Engineer: The target is an HTH cro/C1-type domain-containing protein from Bdellovibrionota.

Target sequence: MKQDAKYDKKLKEFGMRVRSIREAKGWTLEQTEDYGWSNWQHLQKIESGKNVTLATIFKICEVFKIDPQTLFKD

Starting nanobody, numbered sequentially: QVQLQESGGGLVQAGGSLRLSCAASGSTSGIHGVDWDRQAPGKQRELVATIGSSGSTYYADSVKGRFTISRDNAKNTVYLQMNSLKPEDTAVYYCNALVRVGDRGFKIYWGQGTQVTVSS

Modelled complex:
């Protein structure tokens, strides 16, 4: 779906933020499957700026054990 | 920088209670969440409980109903109330904080740990 072009910078910033949290926890992409993520290649795409559904945001929060606002608030 | 200091550990009989404290100092406005982890001898470190900046909580299945995580924002302190303690709760308990550092990054800062020993 190409609705994303208008928001590419914001999606990339979101992805970098997710990556930063994963790296702070010391997790490799592959290791995220040990914590409940179903497909590390999907997470890699998210970290690179792929758009996500709200359900995916909730899944990130469950796996990383963070509040949703941690993904957006400084 | 954020510094974390745990306290409240000790020796307690099975069925007893302890309250752990994690006092934060330094650049505390950037804290997004505080976890309690534990590590028993010969075992991997495991997440016990989490409290987010909005007050949301998570508990490992092994401690649900017995442990309660809470926060006093005025004191920059997070507590872990541990009730109905069992010998298998024996571990070093560590607090750690997920902290926003700059526009793009996060870091986790760790305390030095506090020993909890539950005798049968």
């Amino acid at each position: 779906m190409k609705q994303d072009a208008k928001y590419d910078k914001k999606l990339k910033e979101f992805g970098m933020r997710v990556r930063s949290i994963r790296e702070a926890k010391g997790w490799t992409l592959e290791q995220t499957e040990d914590y409940g993520w179903s497909n590390w290649q999907h997470l890699q795409k998210i970290e690179s700026g792929k758009n996500v559904t709200l359900a995916t945001i909730f899944k990130i929060c469950e796996v990383f054990k963070i509040d949703p606002q941690t993904l957006f608030k400084d | 920088q954020v510094q974390l200091q745990e306290s409240g550990g000790g020796l307690v009989q099975a069925g007893g209670s302890l309250r752990l404290s994690c006092a934060a100092s330094g650049s505390t406005s950037g804290i997004h969440g505080v976890d309690w982890d534990r590590q028993a001898p010969g075992k991997q470190r495991e997440l016990v409980a989490t409290i987010g900046s909005s007050g949301s909580t998570y508990y490992a299945d092994s401690v649900k109903g017995r442990f309660t995580i809470s926060r006093d924002n005025a004191k920059n302190t997070v507590y872990l109330q541990m009730n109905s303690l069992k010998p298998e709760d024996t571990a070093v308990y560590y607090c750690n904080a997920l902290v926003r550092v700059g526009d793009r990054g996060f870091k986790i800062y760790w305390g030095q740990g506090t020993q909890v020993t539950v005798s049968s």

Analyst: Every structure and outcome here is a computed prediction, with no binding measurements behind it.

Engineer: In the binder, CDR1's Asp35 has no stable target contact, while CDR3's Arg104 rests on target Met16 and hydrogen-bonds through its backbone to Ser20. What does D35M+R104I do to predicted affinity?

Analyst: It leaves it about the same, so the starting design remains the parent. The binder sits differently, with Met35 against target Ser20 and Ile104 grazing target Lys65. That shift makes either edit hard to interpret.

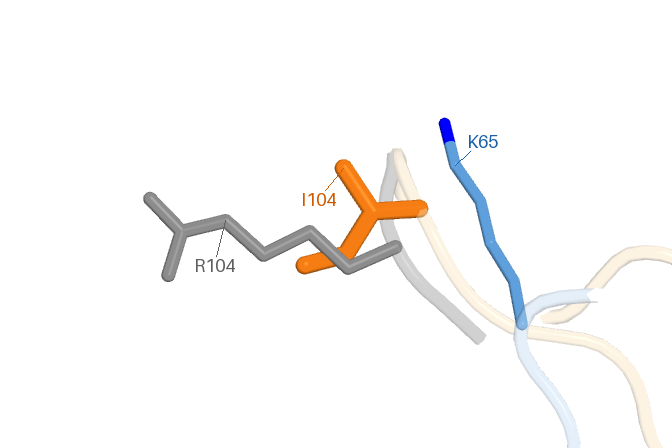
R104I near target Lys65, with the old binder laid onto the new pose (old side chain gray, new orange, target blue). Throughout, dashed lines are the polar contacts of just the one model drawn; the description keeps to bonds found in a majority of the models.

Engineer: Binder Ser54, in CDR2, hydrogen-bonds to target Asp67 through both backbone and side chain. Would S54D hurt the modelled grip?

Analyst: Yes, it is predicted to weaken binding, so Ser54 stays. Asp54 keeps the backbone bond but puts a negative charge against target Asp67, which also loses its bond from binder Ser56. Repulsion probably outweighs the gains, including a salt bridge from binder Arg104 to target Glu13.

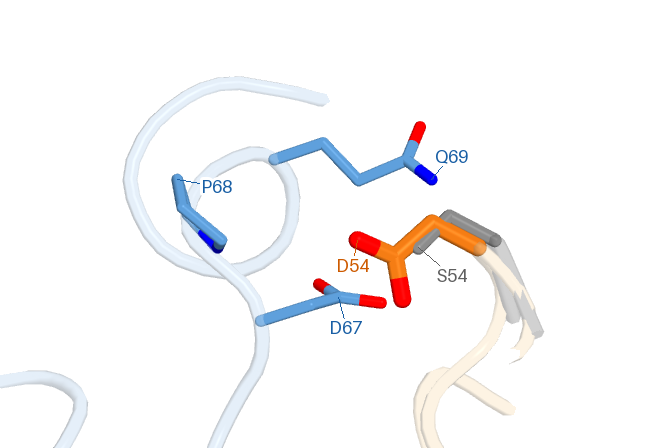
S54D beside target Asp67, Pro68 and Gln69.

Engineer: Also in CDR2, Ser53 hydrogen-bonds to target Asp67 and Gln69, and Tyr58 lies against target Lys65. Is the binder predicted to be worse than the parent after S53D+Y58L?

Analyst: Yes, far worse, and both edits are dropped. No reliable pose emerges. An acid near target Asp67 or the loss of the binder's aromatic ring could each be responsible.

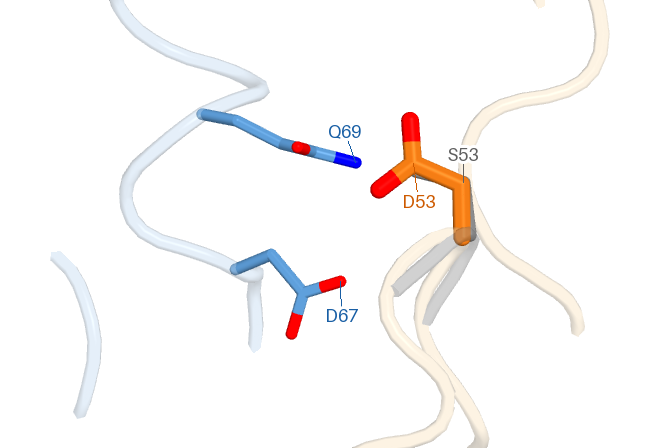
S53D laid onto the parent's pose, with target Asp67 and Gln69.

Engineer: Binder Arg104 contacts target Met16 and Ser20. Can I order R104T without expecting to lose binding?

Analyst: Yes, predicted binding improves greatly, and this becomes the parent. Thr104 nestles against Glu13, Met16 and Arg17 on a target helix. Binder Arg100 gains hydrogen bonds to the backbone of target Thr70 and Phe72, and binder Asp103's backbone bonds to target Arg17. A short, neutral side chain probably lets CDR3 settle beside that positive residue.

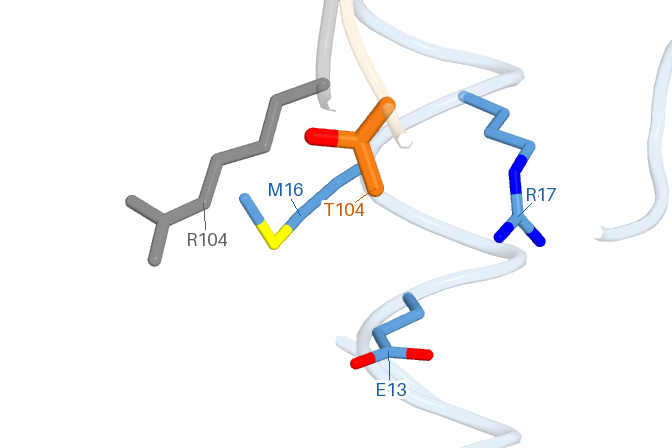
R104T with target Glu13, Met16 and Arg17.

Engineer: Binder Tyr58 leans on target Lys65. Determine whether predicted binding rises after Y58V.

Analyst: No, it falls sharply, so Tyr58 stays. The variant cannot be placed with confidence. Valine may be too short to reach along the target's lysine.

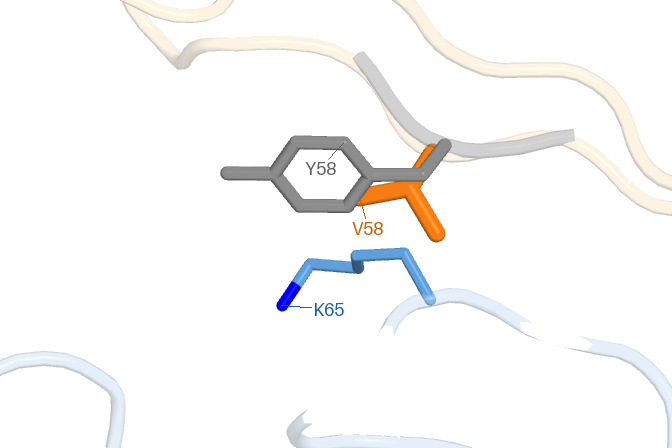
Y58V laid onto the parent's pose, with target Lys65.

Engineer: Binder Asp35 now just brushes target Lys25. What does D35G do to computed affinity?

Analyst: It reduces it greatly, and the parent stands. There is no dependable pose, and so faint a contact doesn't explain the loss. Glycine might loosen the binder's own structure.

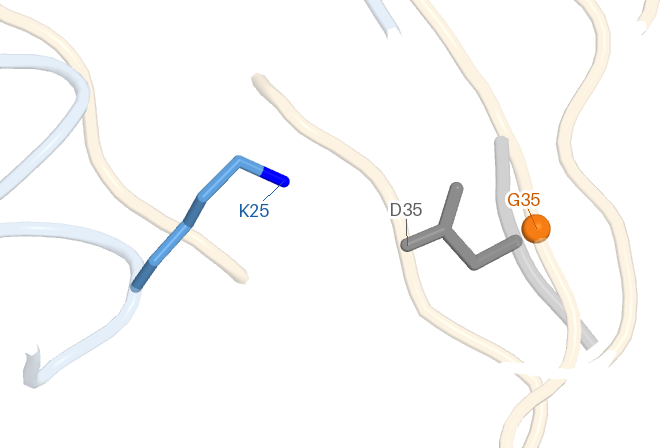
D35G near target Lys25.

Engineer: Leu98, in CDR3, sits against target Ile21. Would L98G hurt the predicted grip?

Analyst: Yes, severely, so Leu98 is kept. The binding position becomes uncertain. Glycine removes a hydrophobic side chain and adds flexibility, which may leave CDR3 poorly supported.

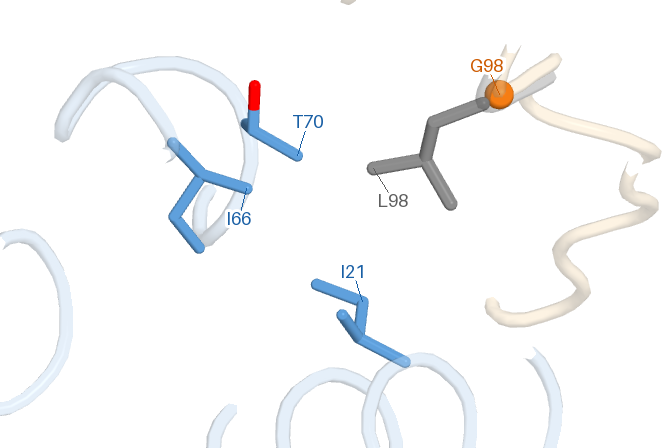
L98G laid onto the parent's pose, with target Ile21, Ile66 and Thr70.

Engineer: CDR3's Ile108 covers target Ala24 and Lys25. Is I108L expected to bind worse than the parent?

Analyst: Yes, it is predicted to bind worse and is set aside. Leucine touches the same residues, so the contacts offer no explanation. Isoleucine's branching near the backbone may suit the local shape better.

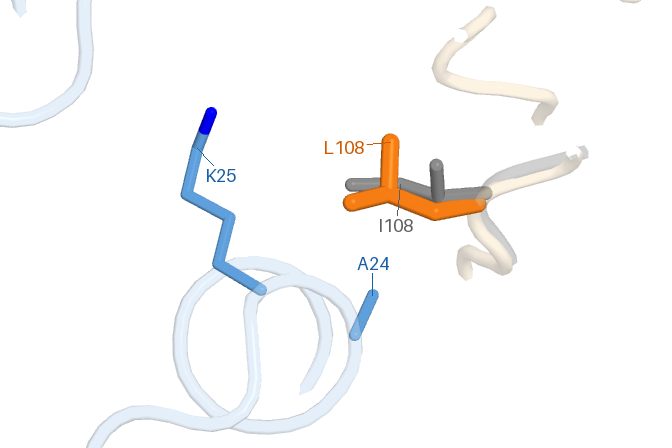
I108L with target Ala24 and Lys25.

Engineer: CDR3's Arg100 forms a salt bridge with target Asp74 and bonds to the backbone of Thr70 and Phe72, though it lies near the target's positive Arg17. Can I order R100V without a predicted loss?

Analyst: No, binding is expected to drop, so Arg100 stays. Val100 only skims target Arg17, and binder Thr104 loses its packing on the helix. Arginine's polar contacts seem to anchor the loop despite the nearby like charge.

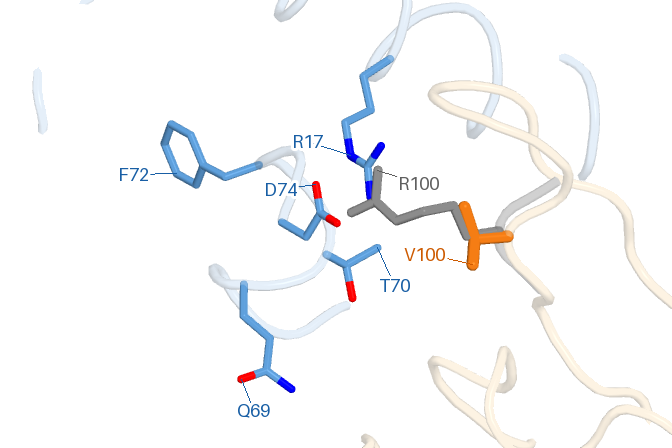
R100V with target Arg17, Thr70, Phe72 and Asp74.

Engineer: CDR2's Gly52 hardly reaches target Asp67. CDR3's Asp103 lies near the target's acidic Glu13 and bonds through its backbone to Arg17. Determine whether modelled binding rises after G52Y+D103S.

Analyst: No, it falls steeply, and neither edit is kept. Tyr52 lies across target Lys65, Ile66 and Asp67, but binder Thr50, Ser53 and Ser56 lose contacts with that loop. Ser103 retains the backbone bond. The ring may crowd CDR2, though the two edits' effects can't be separated.

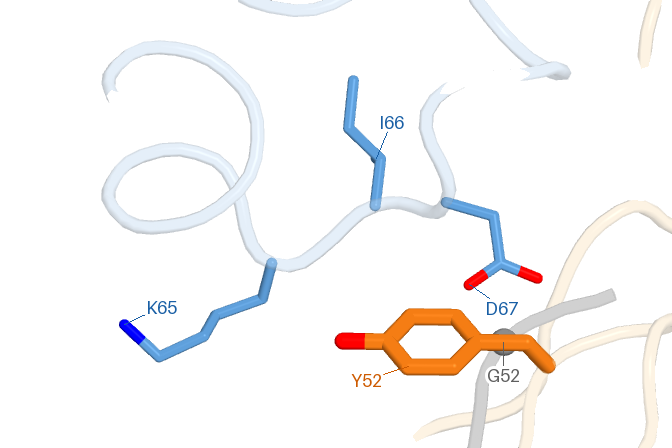
G52Y with target Lys65, Ile66 and Asp67.

Engineer: Binder Gly52 still has only that glancing contact with target Asp67. What does G52L do to predicted affinity?

Analyst: It raises it, making this the parent. Leu52 fits against target Lys65, Ile66 and Asp67. Binder Ser53 trades its earlier bonds for a side-chain bond to target Asp67, and binder Thr50 leaves target Lys65. A medium-sized side chain probably fills space that glycine leaves empty.

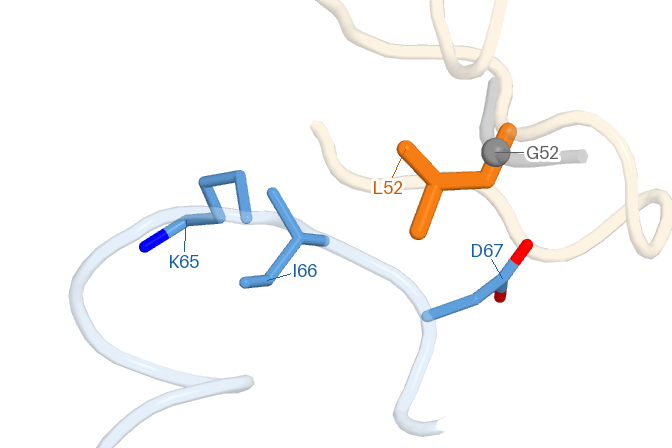
G52L with target Lys65, Ile66 and Asp67.

Engineer: Binder Arg100 holds target Asp74 and the backbone of Thr70 and Phe72. Would R100F hurt the modelled grip?

Analyst: Yes, predicted binding weakens, and the parent stays. Phe100 rests on target Asp74, but its ring cannot replace arginine's polar bonds. Binder Leu98, Asp103 and Thr104 each lose a contact too, again suggesting that Arg100 steadies CDR3.

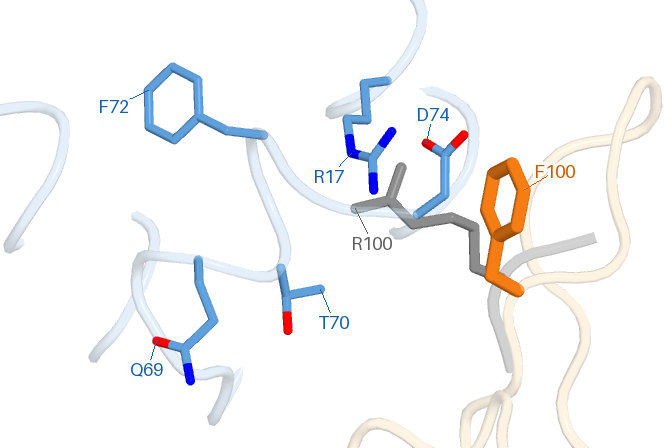
R100F with target Arg17, Thr70, Phe72 and Asp74.

Engineer: Binder Ser53 hydrogen-bonds to target Asp67. Is S53K a worse binder than the parent in the predictions?

Analyst: No, it comes out about the same and isn't adopted. Lys53 bonds to target Asp67 through its backbone. No salt bridge appears, which may be why the added positive charge brings no gain.

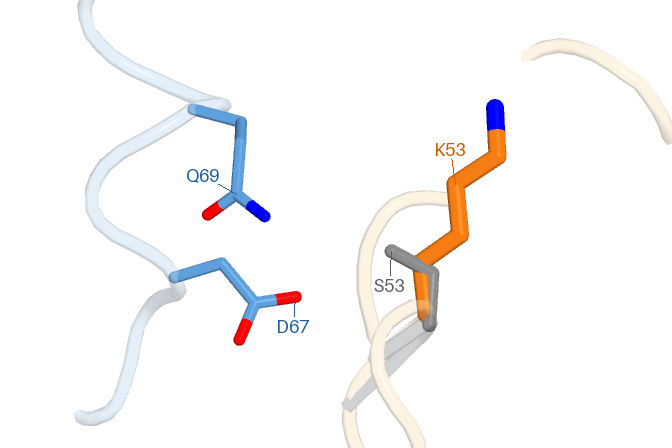
S53K with target Asp67 and Gln69.

Engineer: CDR1's His32 touches and hydrogen-bonds to target Thr70, while CDR3's Gly105 grazes target Ser20. Can I order H32Q+G105L without expecting weaker binding?

Analyst: Yes, binding is predicted to improve, and both edits enter the parent. Gln32 keeps histidine's contacts, Leu105 still only grazes target Ser20, and binder Leu98 loses its packing on target Ile21. The contacts don't account for the gain, and neither edit can take the credit alone.

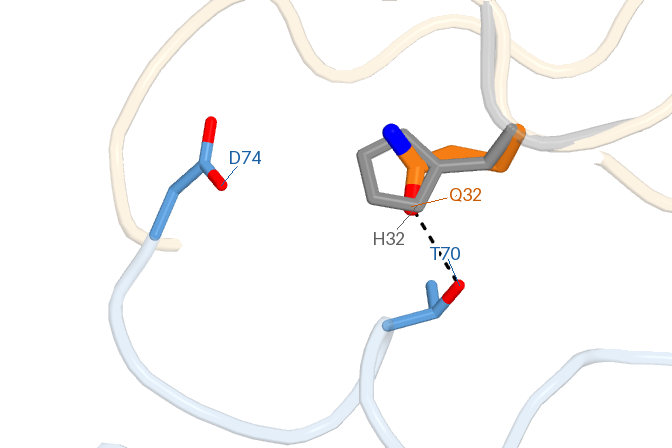
H32Q with target Thr70 and Asp74.

Engineer: Binder Tyr58 still rests on target Lys65. Determine whether computed binding rises after Y58Q.

Analyst: No, it stays roughly flat, so Tyr58 remains. Gln58 lies along target Lys65 and adds a hydrogen bond to it. Taken with the valine variant, this suggests that reach and perhaps a polar tip matter more than a ring.

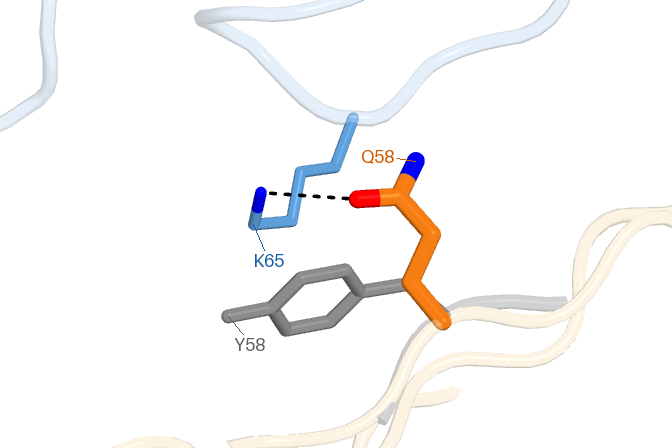
Y58Q beside target Lys65.

Engineer: Binder Arg100 now bonds to the backbone of target Gln69, Thr70 and Phe72 and touches Asp74. Binder Thr104 sits on target Glu13, Met16 and Arg17. What does R100N+T104R do to predicted affinity?

Analyst: It reduces it, so both edits are discarded. Asn100 still touches target Asp74 but bonds only to the backbone of target Lys73. Arg104 forms a salt bridge with target Glu13 yet sits close to target Arg17, which loses its salt bridge and hydrogen bond to binder Asp103. Lost anchoring and charge repulsion could both contribute.

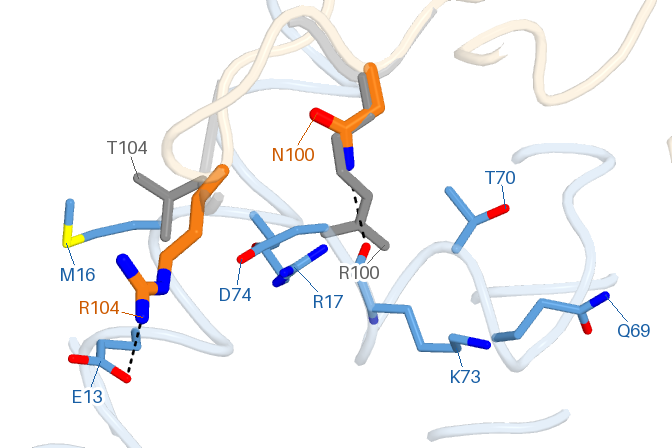
R100N+T104R with target Glu13, Met16, Arg17, Thr70, Lys73 and Asp74.

Engineer: Binder Leu52 spans target Lys65, Ile66 and Asp67. Would L52N hurt the predicted grip?

Analyst: No, binding is expected to hold steady, and the parent keeps Leu52. Asn52 touches target Ile66 and Asp67 and bonds to the backbone of Lys65, while binder Ser56 regains its bond to target Asp67. At a similar size, polar bonds apparently substitute for hydrophobic contact.

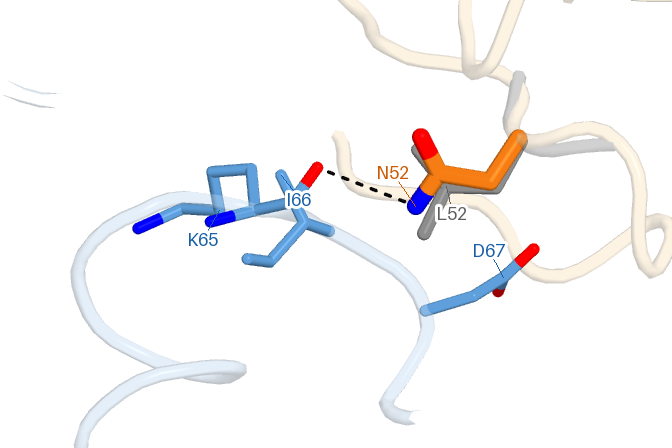
L52N with target Lys65, Ile66 and Asp67.

Engineer: CDR1's Thr28 makes no lasting contact with the target. Is T28I predicted to bind worse than the parent?

Analyst: No, about the same, and the parent is unchanged. Ile28 also stays clear of the target, which probably explains the indifference.

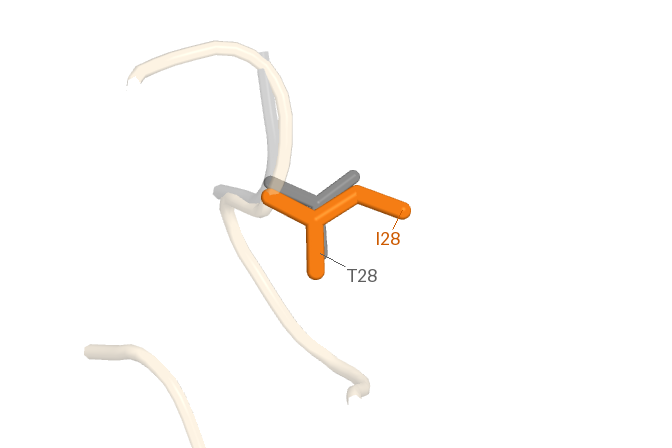
T28I, with no target residue near enough to draw.

Engineer: Which design is best overall?

Analyst: The one carrying H32Q+G52L+R104T+G105L. It is predicted to bind far better than the starting design, with a confidently modelled interface.

Its sequence: QVQLQESGGGLVQAGGSLRLSCAASGSTSGIQGVDWDRQAPGKQRELVATILSSGSTYYADSVKGRFTISRDNAKNTVYLQMNSLKPEDTAVYYCNALVRVGDTLFKIYWGQGTQVTVSS

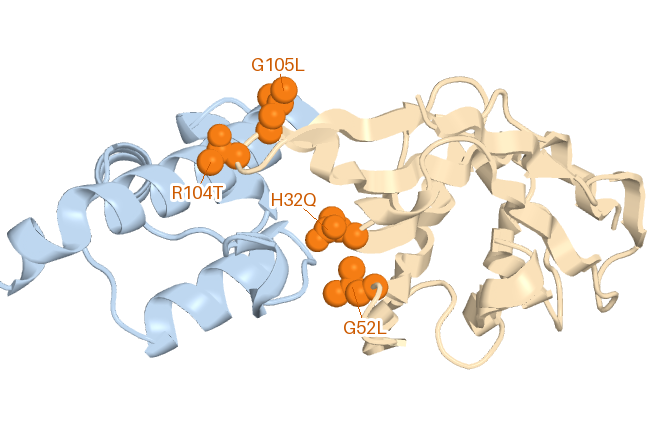
The final complex, with the target pale blue, the binder pale orange and side chains that differ from the start as orange spheres.

Engineer: What does this target want from a binder?

Analyst: Along the target helix from Glu13 to Lys25, the predictions favor a closely fitted CDR3. That means compact, neutral Thr104, Asp103 paired with target Arg17, aromatic Phe106 against target Arg17, Ile21 and Thr70, and branched Ile108 over target Ala24 and Lys25. Binder Arg100 supplies a long hydrogen-bond donor for the target backbone around Thr70.

At the target loop from Lys65 to Asp67, they favor a medium-sized leucine or asparagine at binder position 52, serine at 54, and tyrosine or glutamine at 58. Binder Gln32, bonded to target Thr70, and Leu105 are supported only as a pair.

They disfavor an acid at binder position 54, valine at 58, leucine at 108, hydrophobic replacements for Arg100, and glycine at 35 or 98, even though those two positions have little direct contact. Tyrosine at 52 is suspect, but appears only alongside another edit.